Client: The target is the Rap1a immunity protein domain-containing protein from Sphingobium.
Target sequence: MFETGATLLAKCRNKAPEYALACTAYVVGVVDGIRKDVFIGRARPVCWPDSMSAVEARRLTVAYLERWPDQRSAPASVLVSVALNERWPCQK
Starting binder: MIYDDAIKFSEEALKFFKERGEEKAEKKAEELIKELKEREGESNEALANIAFEGLLLAFQVVPDEELKKEFRAKNSKFLKKMNRKLEELAS

Folding the sequences together gives this model.
């Protein structure tokens, strides 16, 4: 595990351009990794639209991390997944 | 190990939701336990990530804010414990 919710949020809150890039790149990497795992049958399907942008994925992740400080010790990759699944649940 | 801890906490979560009539969260906890059992033998990190995600998803479907606060405290302790074990196993 390279990032927790806390370390990712710290990067996403930093105004320096390299940290904004690091924040976005991490989130996109997790999204791509999950989609790969779904494709090869190693993960449950997700209901995130194909049109979801990197900016939107980052915003939802950051909003989730801000809302739930108690969860920030979890792996950031899990928190990205949970944040996006909250927005686009597969049921309903 | 991680598998045993993940199963134990997921069963505690299942009981917690069942006792309080939280049917959606109960189903999420049941699905989590089934997935953990199917994936027994995977790495400690993989099993911990499965448990973290499943418990947080169960948390998300609880409509009662007071119940969410109670479960948050239990889940936070579990997350901290599992992170410590993963760090110990990585060193």
């Amino acid at each position: 595990m390279f990032e927790t919710g806390a370390t990712l949020l710290a990067k996403c809150r930093n105004k320096a351009p390299e940290y904004a890039l690091a924040c976005t790149a991490y989130v996109v990497g997790v999204v791509d990794g999950i989609r790969k795992d779904v494709f090869i049958g190693r993960a449950r399907p997700v209901c995130w639209p194909d049109s979801m942008s990197a900016v939107e994925a980052r915003r939802l992740t950051v909003a989730y991390l801000e809302r739930w400080p108690d969860q920030r010790s979890a792996p950031a990759s899990v928190l990205v997944s949970v944040a996006l699944n909250e927005r686009w649940p597969c049921q309903k | 190990m991680i598998y045993d801890d993940a199963i134990k906490f997921s069963e505690e979560a299942l009981k917690f939701f069942k006792e309080r009539g939280e049917e959606k969260a109960e189903k999420k906890a049941e699905e989590l336990i089934k997935e953990l059992k199917e994936r027994e033998g995977e790495s400690n990190e993989a099993l911990a990530n499965i448990a973290f995600e499943g418990l947080l998803l169960a948390f998300q479907v609880v409509p009662d804010e007071e119940l969410k606060k109670e479960f948050r405290a239990k889940n936070s302790k579990f997350l901290k414990k599992m992170n410590r074990k993963l760090e110990e196993l990585a060193s």
Structures and binding effects here are all computed from models, and no experiment has yet checked them. Trial 1 makes the mutation N83F on helix 4 of the binder, asparagine to phenylalanine. How does it fare?

Consultant: It is expected to reduce affinity, so the starting design stays the best design so far. The models don't place either version on the target reliably, so no contact of N83 or F83 can be trusted. The mutation trades a small polar side chain for a large aromatic one, but the contacts cannot say why that hurts.

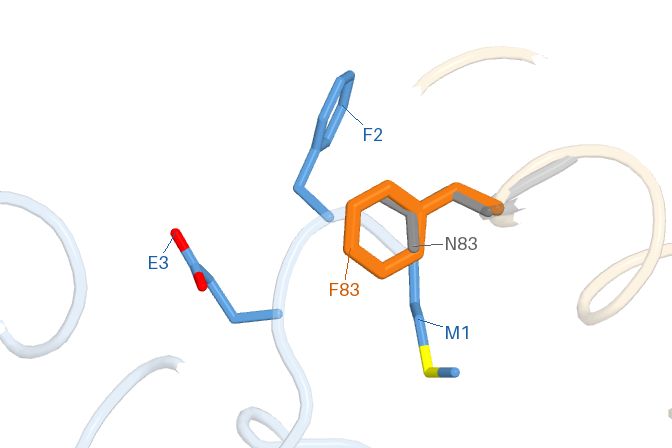
N83F, with the old side chain in gray, the new one in orange and target residues M1, F2 and E3 in blue; the old binder is laid onto the new pose. Throughout, dashed lines are the polar contacts of just the one model drawn; some don't hold up in repeat predictions, and the text doesn't count them.

Client: Trial 2 is L79M, also on helix 4. What does swapping leucine for methionine do?

Consultant: Affinity is expected to stay about the same, and the mutation is not carried forward. There is again no dependable pose before or after. Both side chains are nonpolar and similar in size, which may be why so little changes.

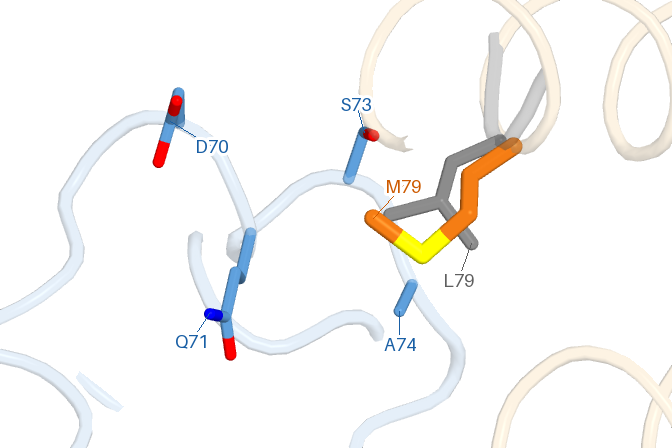
L79M, with target residues D70, Q71, S73 and A74 drawn.

Client: Trial 3 is E42A, in a binder loop. Glutamate's charge goes and a small methyl group remains. What is the result?

Consultant: The mutation is expected to reduce affinity, and the starting design is kept. Neither model gives a reliable position against the target, so the role of E42 is unknown. Losing a negative charge may matter, but no observed contact supports that.

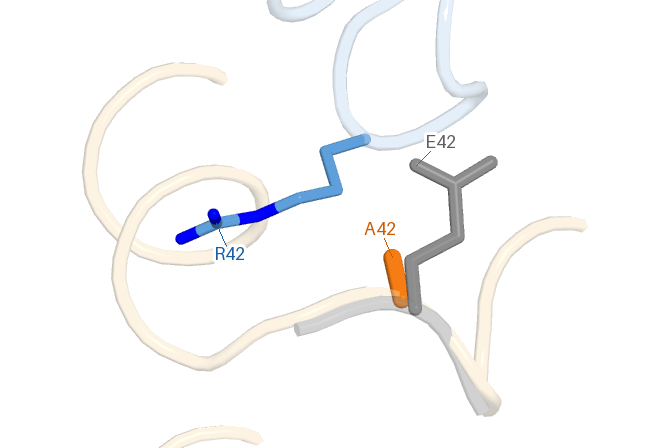
E42A, with target residue R42 drawn and the old binder laid onto the new pose.

Client: Trial 4 is E45D on helix 3. The charge stays, but the side chain is shorter. Does that matter?

Consultant: Predicted affinity falls, so E45 stays. With no trustworthy pose for either version, the contacts leave this unexplained. Since the charge is unchanged, the shorter reach is the likelier cause.

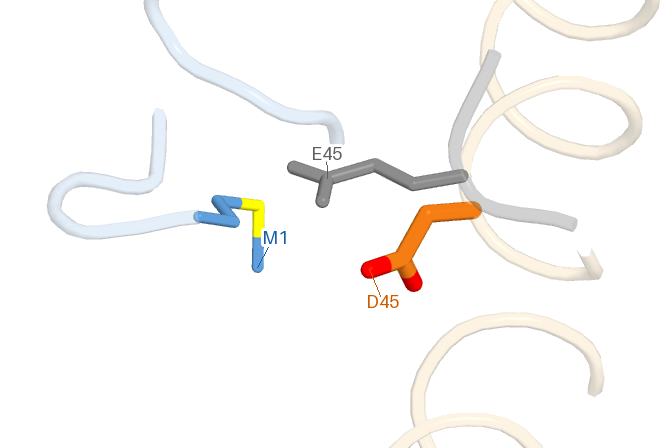
E45D, with target residue M1 drawn.

Client: Trial 5 returns to position 83 with N83E, which puts a negative charge there. How does it compare with the starting design?

Consultant: It is expected to reduce affinity and is dropped. The binding pose is uncertain on both sides of the change, so there is no contact to compare. The added charge may be unwelcome, though F83 also did worse without one, so charge cannot be the whole story at this position.

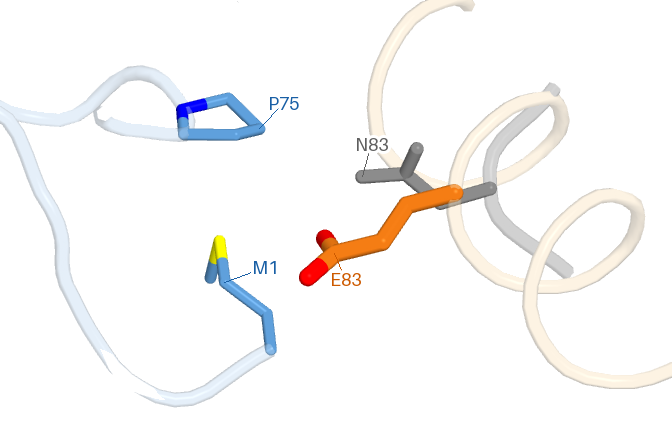
N83E, with target residues M1 and P75 drawn and the old binder laid onto the new pose.

Client: Trial 6 is N49D on helix 3, nearly the same size but now negatively charged. What happens?

Consultant: This one too is expected to reduce affinity, and N49 is retained. The models give no firm contacts for N49 or D49. Because the two side chains are so alike in size, the new charge is the most plausible reason.

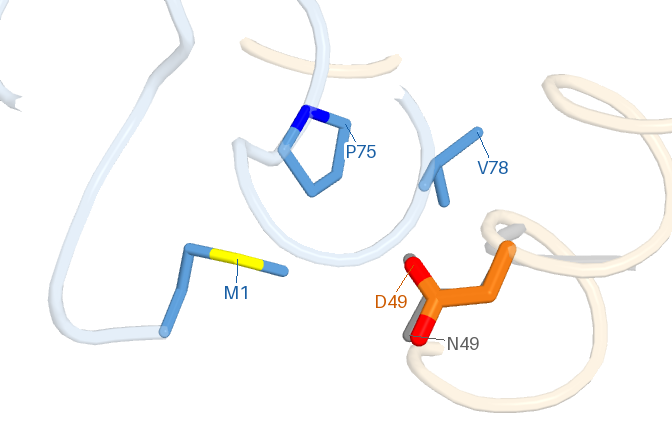
N49D, with target residues M1, P75 and V78 drawn.

Client: Trial 7 is N83L, a nonpolar side chain without an aromatic ring. How does the prediction come out?

Consultant: Affinity is expected to drop, and the starting design remains the best design so far. The pose is still unreliable with either residue. Phenylalanine, glutamate and leucine have now all done worse than N83 in this background, and the contacts do not show why.

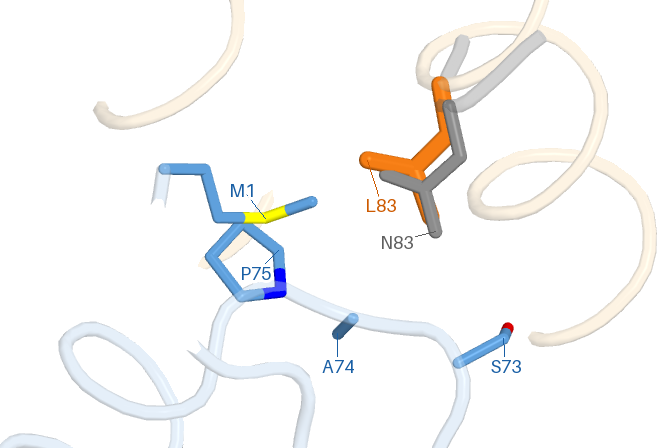
N83L, with target residues M1, S73, A74 and P75 drawn.

Client: Trial 8 is Q60L on helix 3, a polar glutamine replaced by a nonpolar leucine. What does it do?

Consultant: It is expected to enhance affinity by a large margin, and it becomes the best design so far. Q60 had no dependable contacts to report. L60 sits in a confidently modeled interface, against the target's Y64, W68 and E86. The likely reason is that a nonpolar side chain suits the aromatic surface of Y64 and W68 better than a polar one.

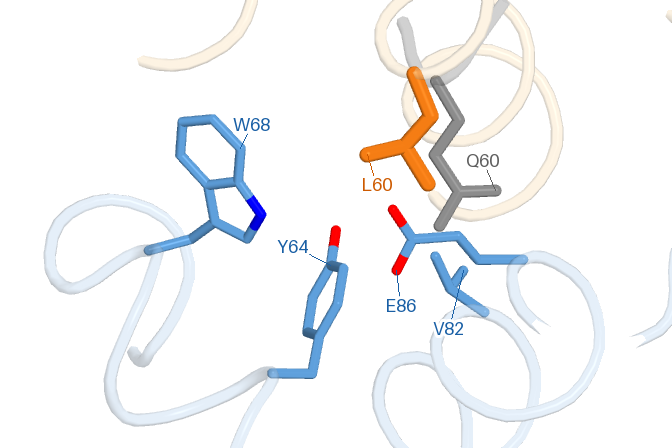
Q60L, with target residues Y64, W68, V82 and E86 drawn.

Client: Trial 9 builds on that design with K28Y on helix 2, lysine to tyrosine. Does it help or hurt?

Consultant: It is expected to reduce affinity, so K28 stays. Neither K28 nor Y28 holds a steady contact with the target. Elsewhere, the binder's R39 gains a hydrogen bond to the backbone of the target's R42, yet the prediction is still worse. The contacts do not explain this result.

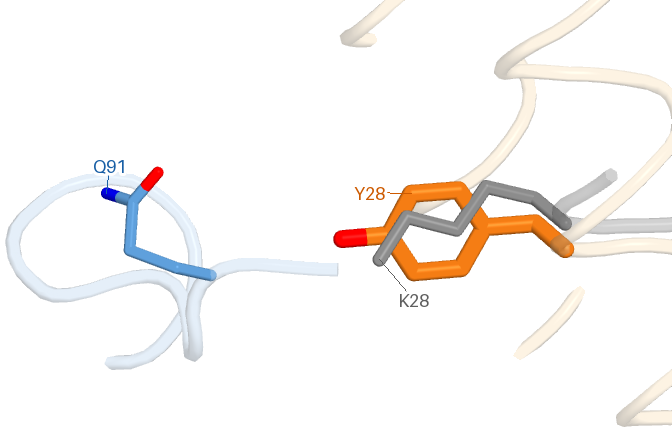
K28Y in the design carrying L60, with target residue Q91 drawn.

Client: Trial 10 is L56H on helix 3, one turn before position 60. What follows from putting histidine there?

Consultant: A large loss of affinity is expected, and L56 is kept. L56 rests against the target's Q71 and V82; with H56 the models no longer settle on a reliable pose. A more polar ring is probably a poor replacement for leucine beside V82.

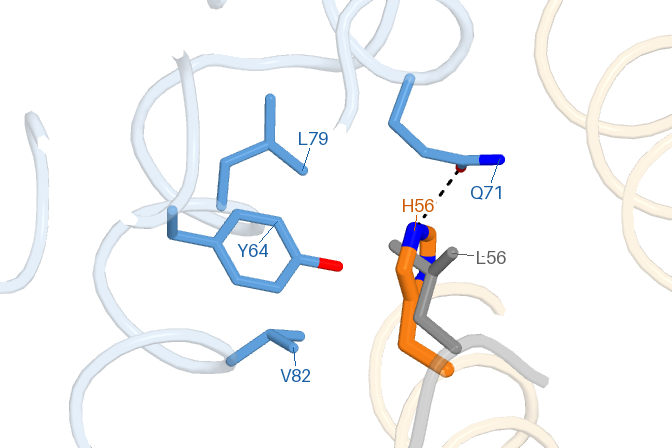
L56H, with target residues Y64, Q71, L79 and V82 drawn.

Client: Trial 11 is N83M, so position 83 is tested again, now alongside L60. How does methionine do?

Consultant: It is expected to enhance affinity, and this is the new best design so far. N83 hydrogen-bonds to the target's S73, at both its side chain and its backbone. M83 gives those bonds up and lies against M1 and P75 instead. Contact between nonpolar groups seems to be worth more here than the lost hydrogen bonds. F83 and L83 were judged without L60, so they are not a direct comparison with methionine.

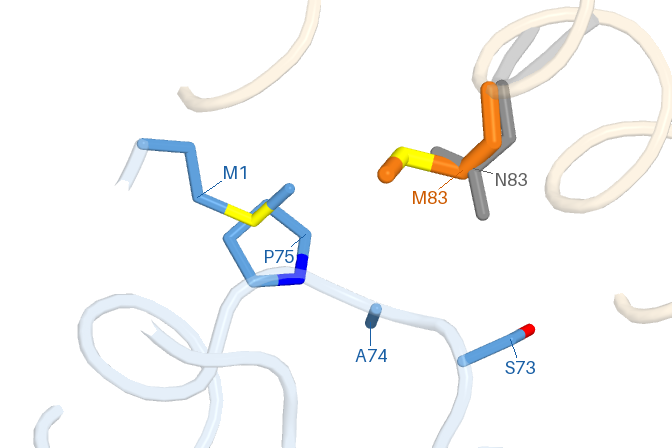
N83M, with target residues M1, S73, A74 and P75 drawn.

Client: Trial 12 is E45R on helix 3, which reverses the charge at position 45. What is the effect?

Consultant: It is expected to reduce affinity greatly, so E45 remains. E45 makes only slight contact with the target's M1, and R45 leaves the models without a dependable pose. Such a faint contact hardly accounts for so large a loss. The reversed charge may be to blame, though the contacts do not show how.

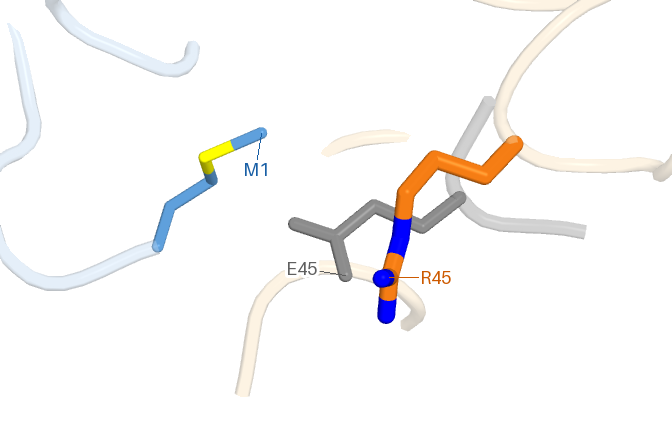
E45R, with target residue M1 drawn.

Client: Trial 13 repeats K28Y, this time with L60 and M83 both in place. Is the answer any different?

Consultant: The direction is the same but the penalty is larger: affinity is expected to fall sharply. The mutation is rejected again. K28 has no steady target contact, and with Y28 the pose itself becomes unreliable. Nothing at the interface explains why.

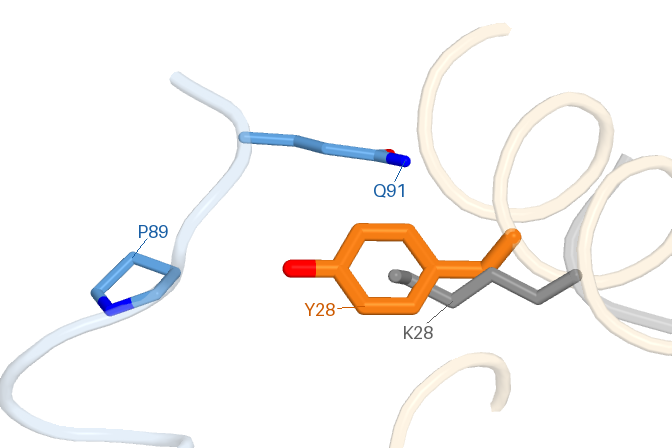
K28Y in the design carrying L60 and M83, with target residues P89 and Q91 drawn.

Client: Trial 14 is L79Q on helix 4, a nonpolar side chain exchanged for a polar one of similar length. What is predicted?

Consultant: Little or no change in affinity is expected, and L79 is kept. L79 lies against the target's A74, while Q79 only grazes Q71, S73 and A74. The binder's R72 also loses its contact with D70. The leucine contact is small, which may be why losing it costs so little.

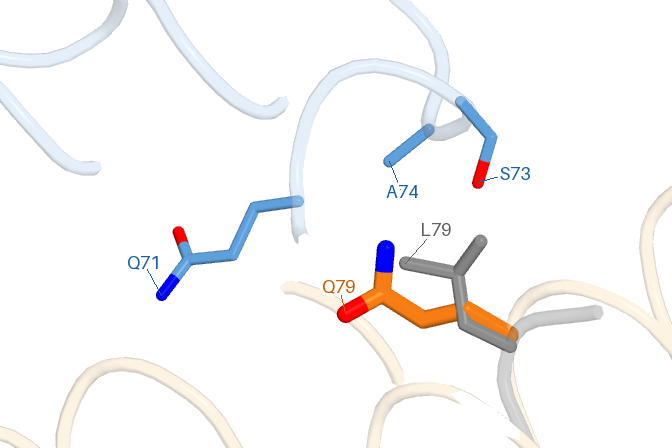
L79Q, with target residues Q71, S73 and A74 drawn.

Client: Trial 15 is F52Y on helix 3, which adds a single hydroxyl to the ring. Does that matter?

Consultant: Very much: a large reduction in affinity is expected, and F52 stays. Both rings rest against the target's P75. But M83 loses its contacts with M1 and P75, while L57 gains one with N85. The extra polar group may fit badly in this nonpolar area, at the expense of M83.

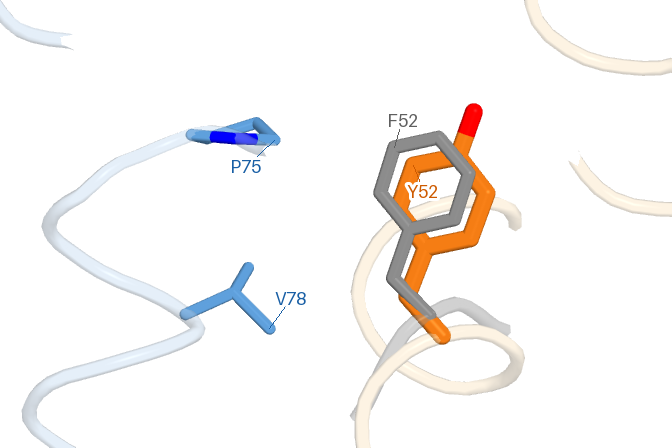
F52Y, with target residues P75 and V78 drawn.

Client: Trial 16 is E35W on helix 2, a charged side chain replaced by a large aromatic one. How does it turn out?

Consultant: It is expected to reduce affinity severely, so E35 is retained. E35 lightly touches the target's R44, and W35 leaves no reliable pose. Losing a negative charge near a positively charged arginine is a plausible reason.

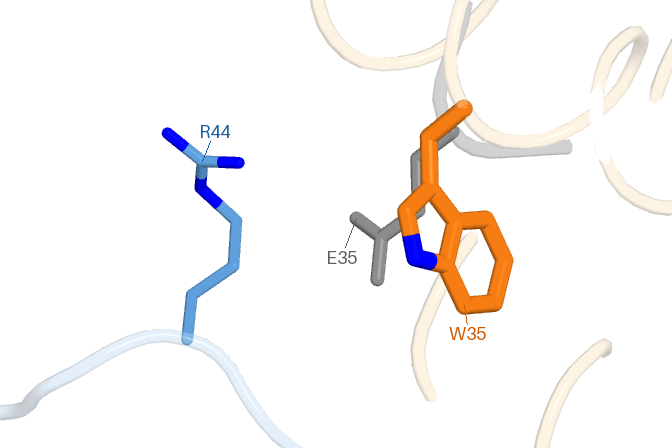
E35W, with target residue R44 drawn and the variant laid onto the earlier design's pose.

Client: Trial 17 is L56F on helix 3, leucine to phenylalanine. What does the larger ring do?

Consultant: It is expected to enhance affinity and becomes the new best. L56 touches Q71 and V82; F56 keeps both and adds A74, V78 and L79. A larger nonpolar side chain probably covers more of this nonpolar patch.

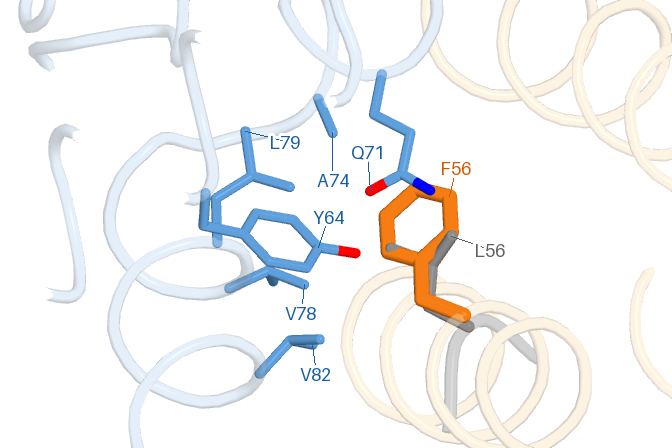
L56F, with target residues Y64, Q71, A74, V78, L79 and V82 drawn.

Client: Which design comes out best overall?

Consultant: The one from trial 17, which carries Q60L, N83M and L56F. It is predicted to bind far better than the starting design, and its modeled interface is confident.
Final binder: MIYDDAIKFSEEALKFFKERGEEKAEKKAEELIKELKEREGESNEALANIAFEGLFLAFLVVPDEELKKEFRAKNSKFLKKMMRKLEELAS

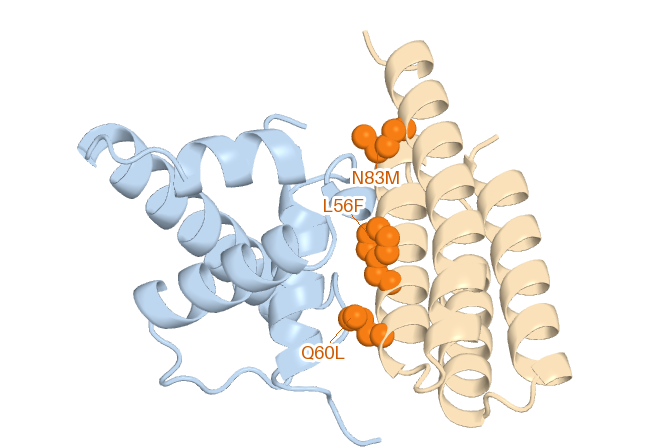
The whole final complex, with the target in pale blue, the binder in pale orange and the side chains that differ from the start as orange spheres.

Client: So what does this target want from a binder?

Consultant: The predictions favor a nonpolar face on helix 3. Position 60 wants leucine rather than glutamine, against Y64 and W68. Position 56 wants a large nonpolar side chain: phenylalanine beats leucine, and histidine does badly. Position 52 should stay phenylalanine, since even tyrosine is costly.

On helix 4, methionine at 83 suits M1 and P75 once L60 is present. Phenylalanine, leucine and glutamate there did worse, but only in the starting design. Position 79 is tolerant, with leucine, methionine and glutamine predicted to be about equal.

Charge matters around the edges. In the final model, E35 and E38 form salt bridges with the target's R44, and R72 forms one with D70. E53 hydrogen-bonds to S81 and N85. Of these four, only E35 was mutated, and tryptophan there did badly.

The predictions also advise against aspartate or arginine at E45, aspartate at N49, alanine at E42 and tyrosine at K28. Contacts explain little about those four positions, so treat them as cautions rather than rules.